Shaping a minibinder for a STAS domain protein

The surface that the binder covered was a short helix, the loop after it and a neighbouring strand, mixing greasy side chains with charged ones and exposed backbone. It belonged to a STAS domain-containing protein from Synechococcaceae. All structures and binding effects here are model predictions, not experimental findings.

The target sequence: MGRNDADASKKDGGSMRESHNSGISITKVQGILLVTMQPDLDSDQFRDLTTLLGEKVAKDRPKAVVLDFSTVQLLSHSEYERIYSMLLSLHLLGPQVAISNLCREVVLYLAESEAIHPEIRFFLGIEDAMQHFSAEGASSHGR

The starting 65-residue minibinder: MSLLKSGDSLAAMYKAIQLSQDLGKLSKKEAEERGKAILKSVKDPEDKKILKRIIKKILKRFEKQ

Folding the sequences together gives this model.
């Protein structure tokens, strides 16, 4: 009899995080956490993203996390090092970790580097990454 | 400034990175054969020069033991 609360008083409580990560798209497809990166993240935004992705990995338990850089045309070496550290942190939680669509300059840098980490996979595009991780989960051994 | 603009060249660079990651699983002959295959997939002569240099550097790791 006394209900009626018009539910118009929705209140957002996480206001301090919204300005840091609102432009990054995170989608789960076939057990894969696909993260569409945005250009020009600063160190605070990388830290916040790492925390957010760690929470999603713990909750959703994906088999892989793929960071897609198709919208990022320029990435500094220091930005790449932050991404590298973030992926290694996520890998410790269980999922495989990968990068797709790195810009040409970073791909060239990686190819010339002697310190490519063996646990981070690199793919030309999202389709390649999805096919790779879907095949591992599909157990199609018809060779 | 026109480096790796061709899709074939960029794909070849990813294959070179993957070759570098796979070296511990390959014999020297197998790694050399993969390197040659990557280079054959590249048409642009400037991109091919870059890939030759990178693949040569990768393959020298067999001698760095």

The binder used its first and third helices to meet the target. Residues numbered up to 65 below are the binder's, and higher numbers are the target's. Each round mutated the current lead, meaning the best design so far, and was judged against it.

Round one put isoleucine in place of Gln21, tyrosine in place of Arg53 and leucine in place of Ile54, and was predicted to destabilize the complex severely. No reliable binding arrangement emerged. Gln21, on the first helix, had hydrogen-bonded to the backbone of His117 and Ile120, which isoleucine's side chain cannot do. On the third helix, Arg53 had formed a salt bridge with Glu112, and Ile54 had rested on Ala111 and Glu112.

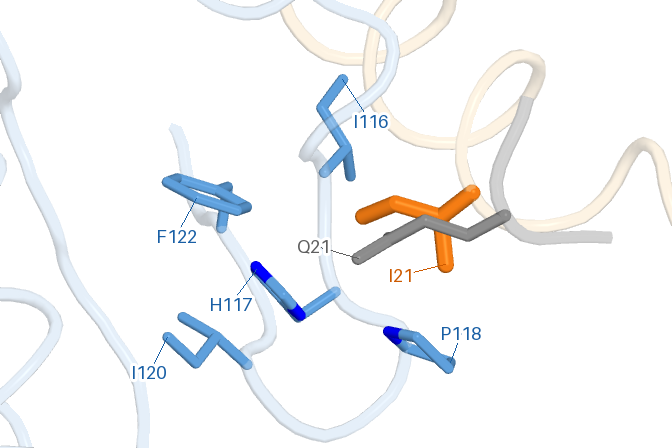
Isoleucine in place of Gln21 near Ile116, His117 and Ile120, with the old side chain gray, the new one orange and target residues blue. Here and below, any dashes link polar atoms that lie close in one sampled model; the text follows the consensus of the predictions, so the two can differ.

In round two, serine in place of Ala11, threonine in place of Ile54 and leucine in place of Arg61 made for a much worse predicted binder. Its position was again uncertain. Threonine offered less greasy surface than Ile54, and leucine could not reproduce Arg61's hydrogen bond to the Ser113 backbone, so either may have contributed.

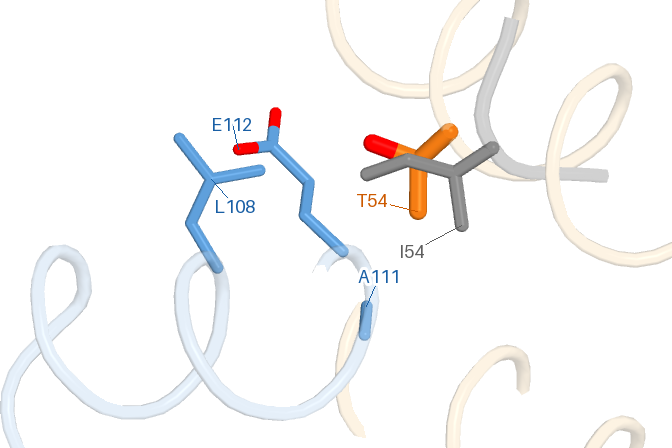
Threonine in place of Ile54, with the target's Leu108, Ala111 and Glu112.

With methionine in place of Leu4, isoleucine in place of Leu10 and leucine in place of Ile58, round three's complex was expected to be looser. Met4 still lay against Arg104, and position 58 made no lasting contact either way. Ile10 kept Arg104 and Leu124 but lost Val107, a possible cost even though Met13 gained Leu108.

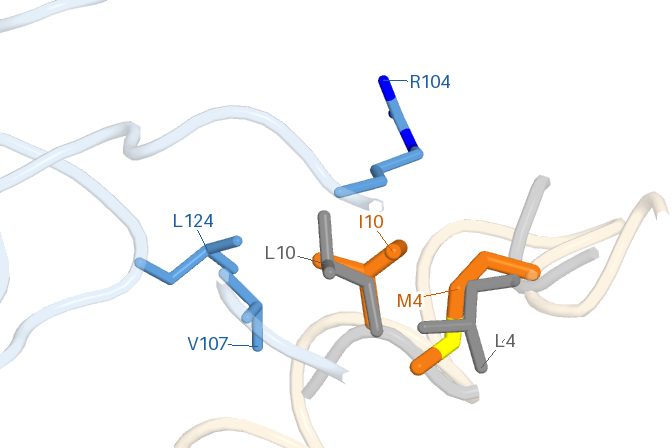
Isoleucine in place of Leu10 and methionine in place of Leu4, near Arg104, Val107 and Leu124.

Round four put isoleucine in place of Tyr14, asparagine in place of Ser20 and arginine in place of Lys57, and the predicted effect was stronger binding. Ile14 gave up tyrosine's hydrogen bond to the Leu102 backbone and its contact with Phe122, but stayed against Val107, Phe123 and Leu124. Asn20 only brushed the loop, and Arg57 kept lysine's contacts. Meanwhile Gln21 gained a hydrogen bond to the Ile116 backbone, and Arg61 reached Ile116, suggesting a closer fit along the loop. All three mutations went into the new lead.

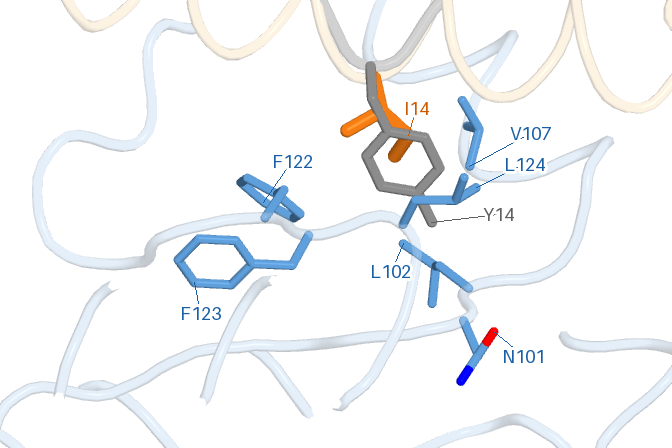
Isoleucine in place of Tyr14, beside Leu102, Val107, Phe122, Phe123 and Leu124.

Round five's variant, with glutamine in place of Asp22 and lysine in place of Ile50, had higher predicted affinity. Position 22 lost a salt bridge to Arg121, but Lys50 settled against Leu108, which isoleucine had only grazed, and Leu23 met Ile116. Lysine's long hydrocarbon stem may have supplied the reach. Both mutations were carried forward.

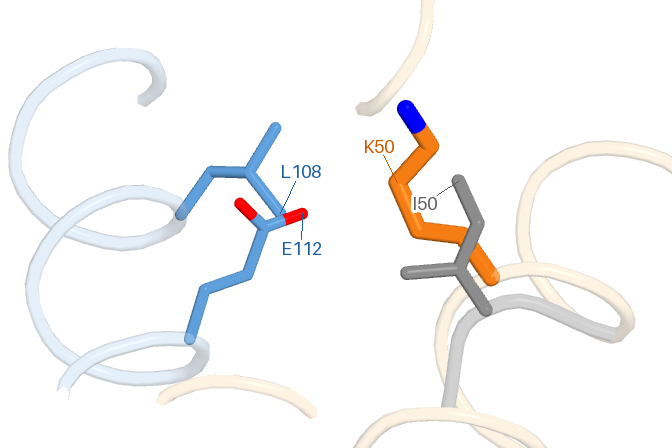
Lysine in place of Ile50, with Leu108 and Glu112.

In round six, histidine in place of Leu4 and serine in place of Leu23 left the complex's modelled stability about unchanged, and the lead stayed. The leucines' contacts with Arg104 and Ile116 vanished, while Asp47 formed a salt bridge with Arg104. Those contacts were perhaps dispensable, or the bridge offset their loss.

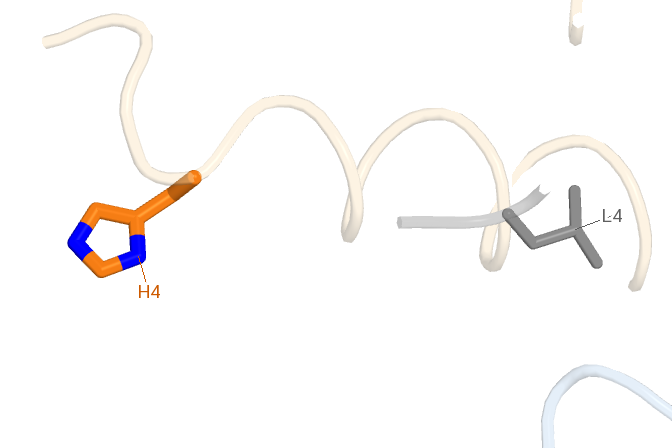
Histidine in place of Leu4, with the old binder laid onto the new pose and no target residue close enough to draw.

Phenylalanine in place of Leu4, glutamate in place of Ala11 and tyrosine in place of Ile14 made for a far worse predicted binder in round seven. Tyr14 recovered its earlier contacts, Phe4 reached Leu108 and hydrogen-bonded to Arg104 through backbone, and Glu11 only skimmed Leu124. These contacts did not explain the drop.

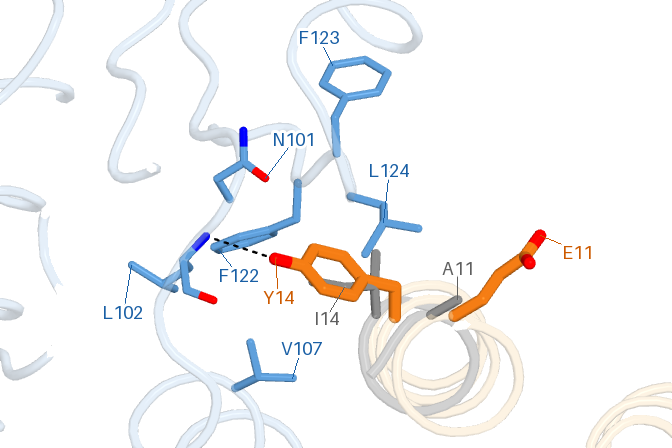
Tyrosine in place of Ile14 and glutamate in place of Ala11, near Leu102, Val107, Phe122 and Leu124.

With only glutamate in place of Gln21, round eight's complex was predicted to be much looser. Glutamine had hydrogen-bonded to the backbone of Ile116, His117 and Ile120, whereas glutamate shifted to Arg121 and the Phe122 backbone. The two are nearly the same shape, but glutamine's amide can both donate and accept hydrogen bonds, while charged glutamate only accepts. The loop probably needed that amide.

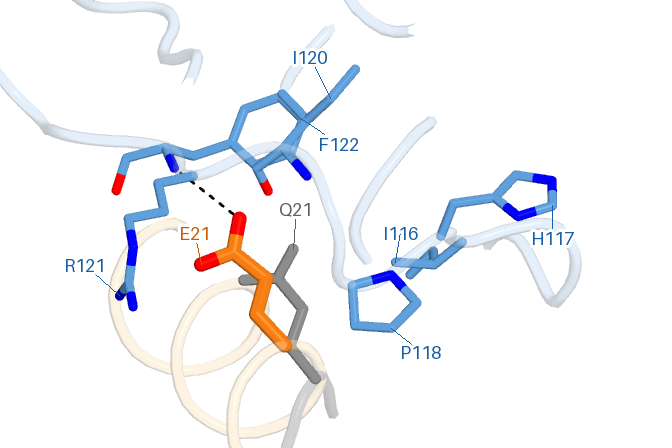
Glutamate in place of Gln21, with Ile116, His117, Ile120, Arg121 and Phe122.

Round nine put alanine in place of Ile54 and phenylalanine in place of Arg61, and the expected effect was much weaker binding. Ala54 lost Glu112 and scarcely reached Ala111, and Phe61 lost arginine's contact with Glu114. Together they seemed to loosen the third helix's hold.

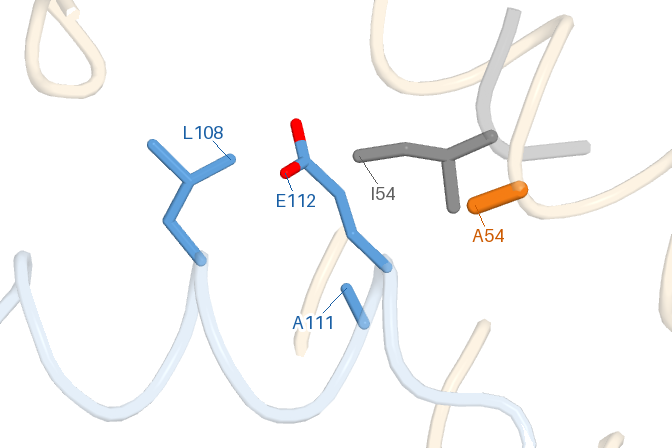
Alanine in place of Ile54, near Leu108, Ala111 and Glu112.

Round ten's variant, with phenylalanine in place of Leu4, asparagine in place of Ala11 and phenylalanine in place of Asn20, had far lower predicted affinity. It could not be placed with confidence. Asn20 had sat lightly beside the loop from Ser113 to Ile116, where a ring might not fit, but the cause remained open.

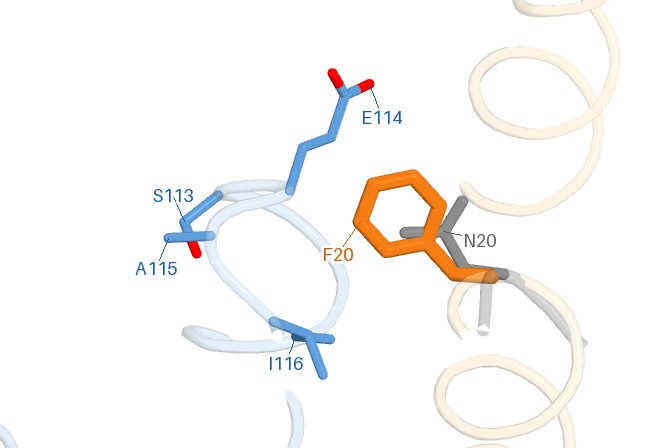
Phenylalanine in place of Asn20, beside Ser113, Glu114, Ala115 and Ile116.

In round eleven, methionine in place of Leu10, valine in place of Ile14 and glutamate in place of Gln21 were predicted to destabilize the complex greatly. Met10 and Val14 kept their predecessors' partners. Glu21 again lost the hydrogen bonds to the loop and, given round eight, could have accounted for the decline.

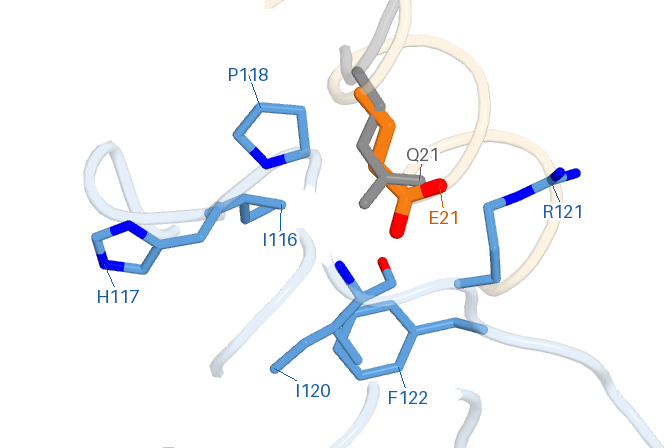
Glutamate in place of Gln21, near Pro118, Ile120, Arg121 and Phe122.

Leucine in place of Ile17 made for an essentially unchanged predicted binder in round twelve, and was not kept. Leu17 retained Leu110, Ala111 and Phe122 and added Val107, so this greasy patch apparently accepted either shape. Gln21 lost part of its hold on the loop, perhaps balanced by Asn20 bonding to the Ser113 backbone and Asp47 pairing with Arg104.

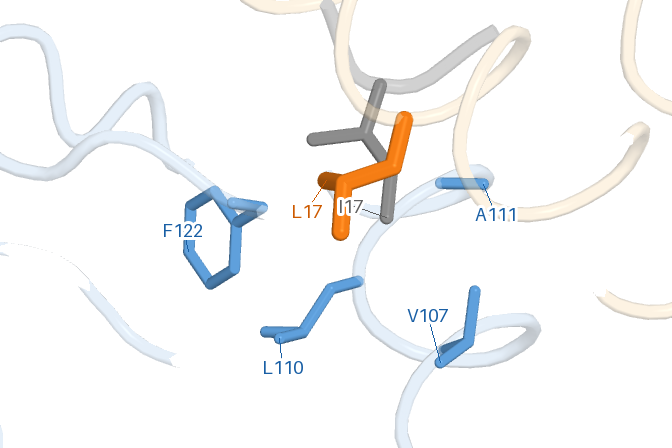
Leucine in place of Ile17, with Val107, Leu110, Ala111 and Phe122.

With arginine in place of Gln21, glycine in place of Arg53 and lysine in place of Arg61, round thirteen's complex was expected to be far looser. The longer Arg21 lay against Pro118 and kept only the Ile120 hydrogen bond. Gly53 lost the salt bridge to Glu112, and Lys61 no longer held Glu114, so the damage may have been shared.

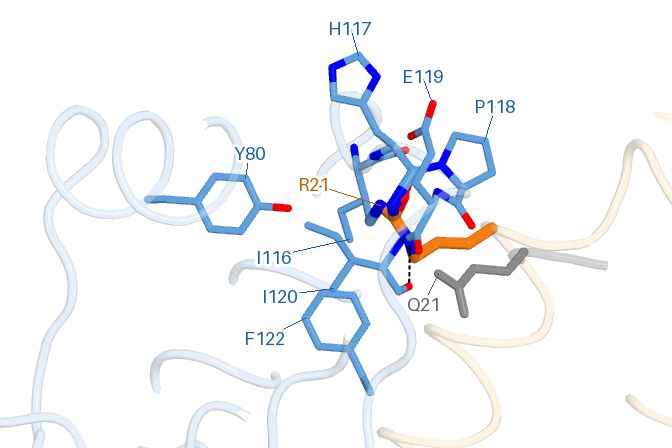
Arginine in place of Gln21, with Ile116, His117, Pro118 and Ile120.

Round fourteen put tryptophan in place of Ile54, and the computed effect was much weaker binding. Trp54 touched Ala111 and hydrogen-bonded to its backbone, but left Glu112. Ile17 also came off Leu110 and Ala111, and Gln21 lost its bond to Ile116. The large ring seemed to pry neighbouring contacts apart.

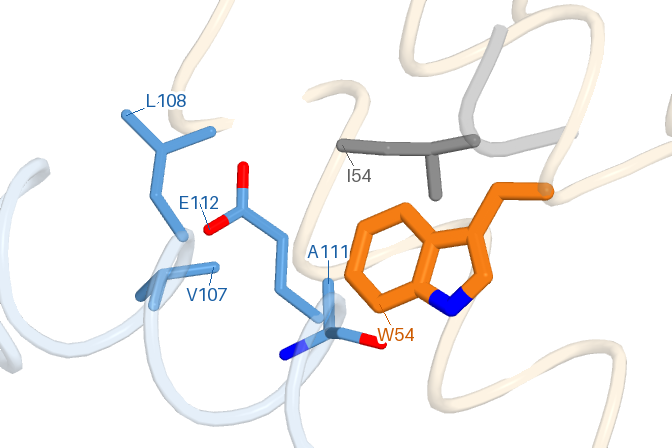
Tryptophan in place of Ile54, with Val107, Leu108, Ala111 and Glu112.

Round fifteen's variant, with leucine in place of Ile14, methionine in place of Gln21 and asparagine in place of Arg53, had much lower predicted affinity. No trustworthy complex emerged. Methionine lacked the amide that had gripped the loop, and asparagine lacked the charge to pair with Glu112, though neither was tested alone.

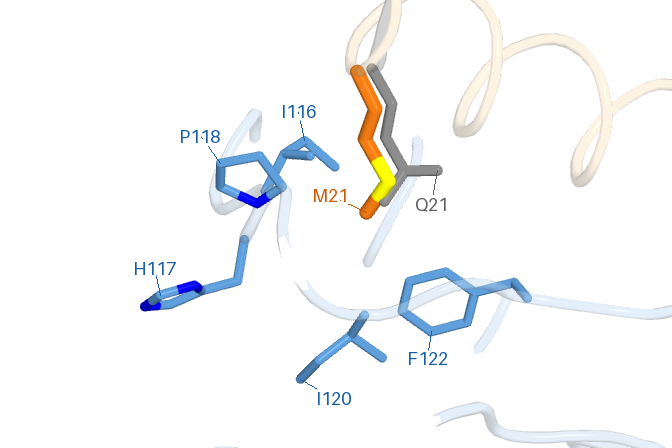
Methionine in place of Gln21, near Ile116, His117, Ile120 and Phe122.

In round sixteen, leucine in place of Ile17 and arginine in place of Ile54 were predicted to destabilize the complex sharply. The binder's placement was unresolved. Since Leu17 alone had been tolerated, suspicion fell on Arg54, which brought a long, charged side chain to the spot over Ala111.

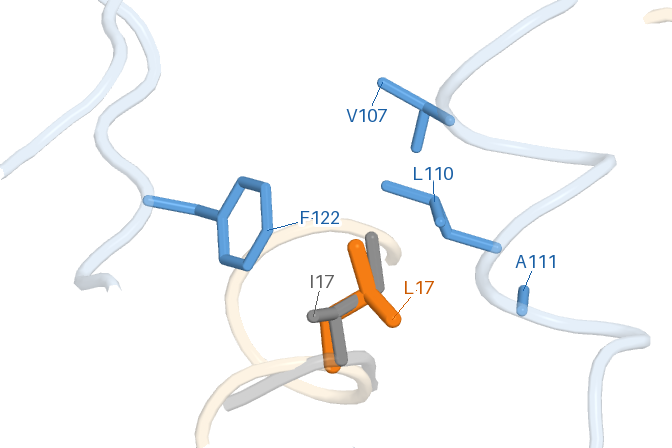
Leucine in place of Ile17, beside Val107, Leu110, Ala111 and Phe122.

Glutamine in place of Leu4, leucine in place of Ala11 and tryptophan in place of Gln21 made for a much worse predicted binder in round seventeen. Gln4 left Arg104, while Leu11 gained Leu124. Trp21 lay against Ile116, His117 and Phe122 without glutamine's hydrogen bonds, and its bulk may explain why Ile14 lost Phe123 and Ile17 lost Phe122.

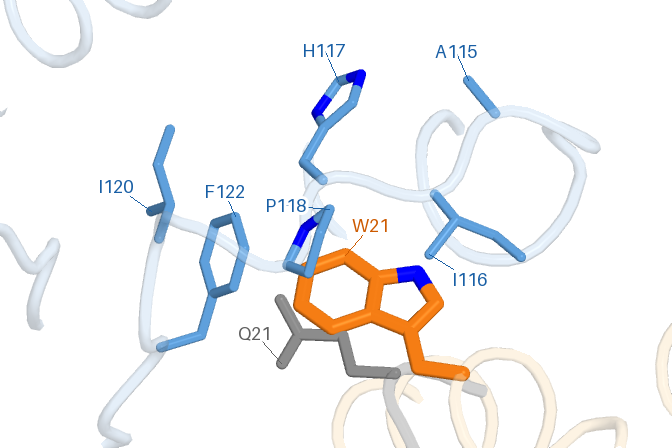
Tryptophan in place of Gln21, with Ile116, His117, Ile120 and Phe122.

With valine in place of Leu10, round eighteen's complex was predicted to be tighter. Valine kept Arg104, Val107 and Leu124, while Ile14 gained Phe122 and Asp47 paired with Arg104, although Lys50 also came near that like charge. The shorter side chain may have let the first helix sit closer. This became the current lead.

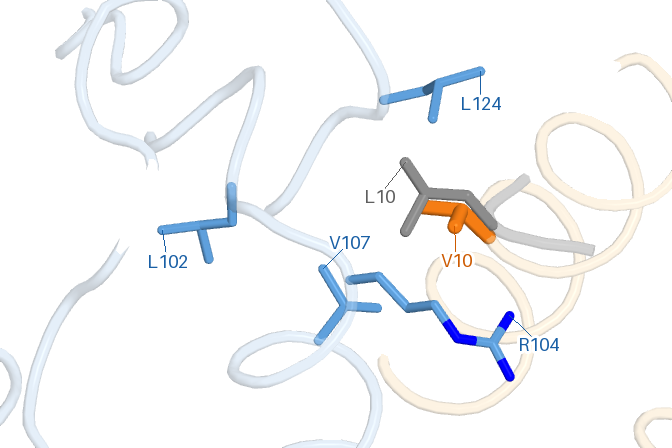
Valine in place of Leu10, with Leu102, Arg104, Val107 and Leu124.

Round nineteen put phenylalanine in place of Asp47, and the predicted effect was far weaker binding. The salt bridge to Arg104 gave way to a glancing contact, Val10 lost Val107, and Ile14 lost Leu124. Asp47's negative charge had probably helped anchor this end of the interface.

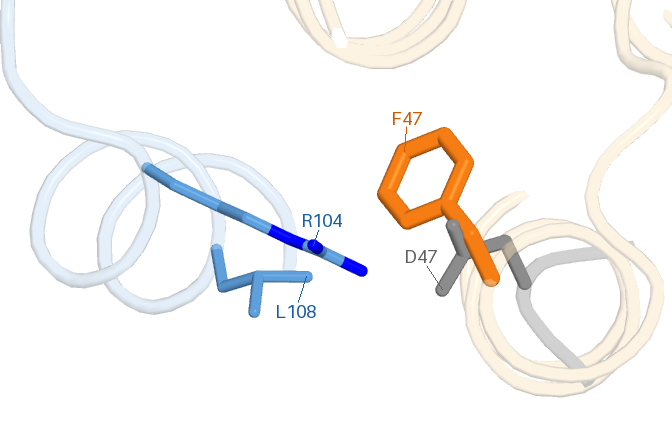
Phenylalanine in place of Asp47, near Arg104 and Leu108.

The best design overall came from round eighteen and carried Val10, Ile14, Asn20, Gln22, Lys50 and Arg57. Its interface was confidently modelled, and it was predicted to bind far better than the starting design.

Its sequence: MSLLKSGDSVAAMIKAIQLNQQLGKLSKKEAEERGKAILKSVKDPEDKKKLKRIIKRILKRFEKQ

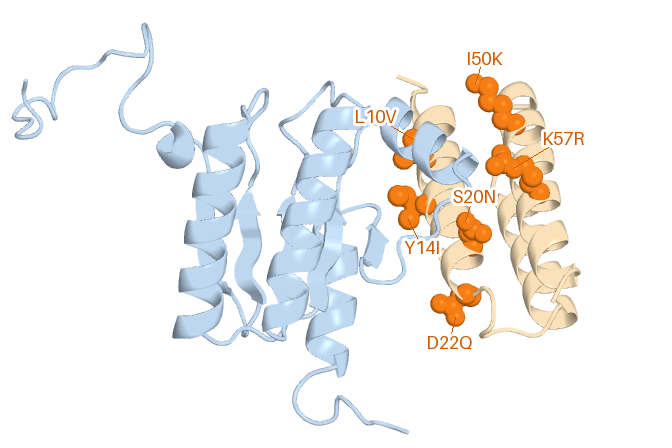
The whole final complex, with the target pale blue, the binder pale orange and side chains that differ from the start as orange spheres.

Against this target, the predictions favored compact, greasy side chains along the first helix: valine at 10 and isoleucine at 14 over Val107 and Leu124, and isoleucine or leucine at 17 over Leu110, Ala111 and Phe122. Met13 added packing, and Gln18 bonded to the Phe122 backbone, though neither was varied. Position 21 called for glutamine's neutral amide against the loop backbone.

On the third helix, the predictions favored isoleucine at 54 over Ala111 and Glu112, and aspartate at 47 opposite Arg104. Lys50 and Arg57 arrived in favorable combinations, and Arg53 and Arg61 were replaced only in unfavorable ones, so their individual worth stayed uncertain. The clearest things to avoid were a negative charge at 21 and an aromatic ring at 47 or 54, each of which alone caused a large drop in predicted binding.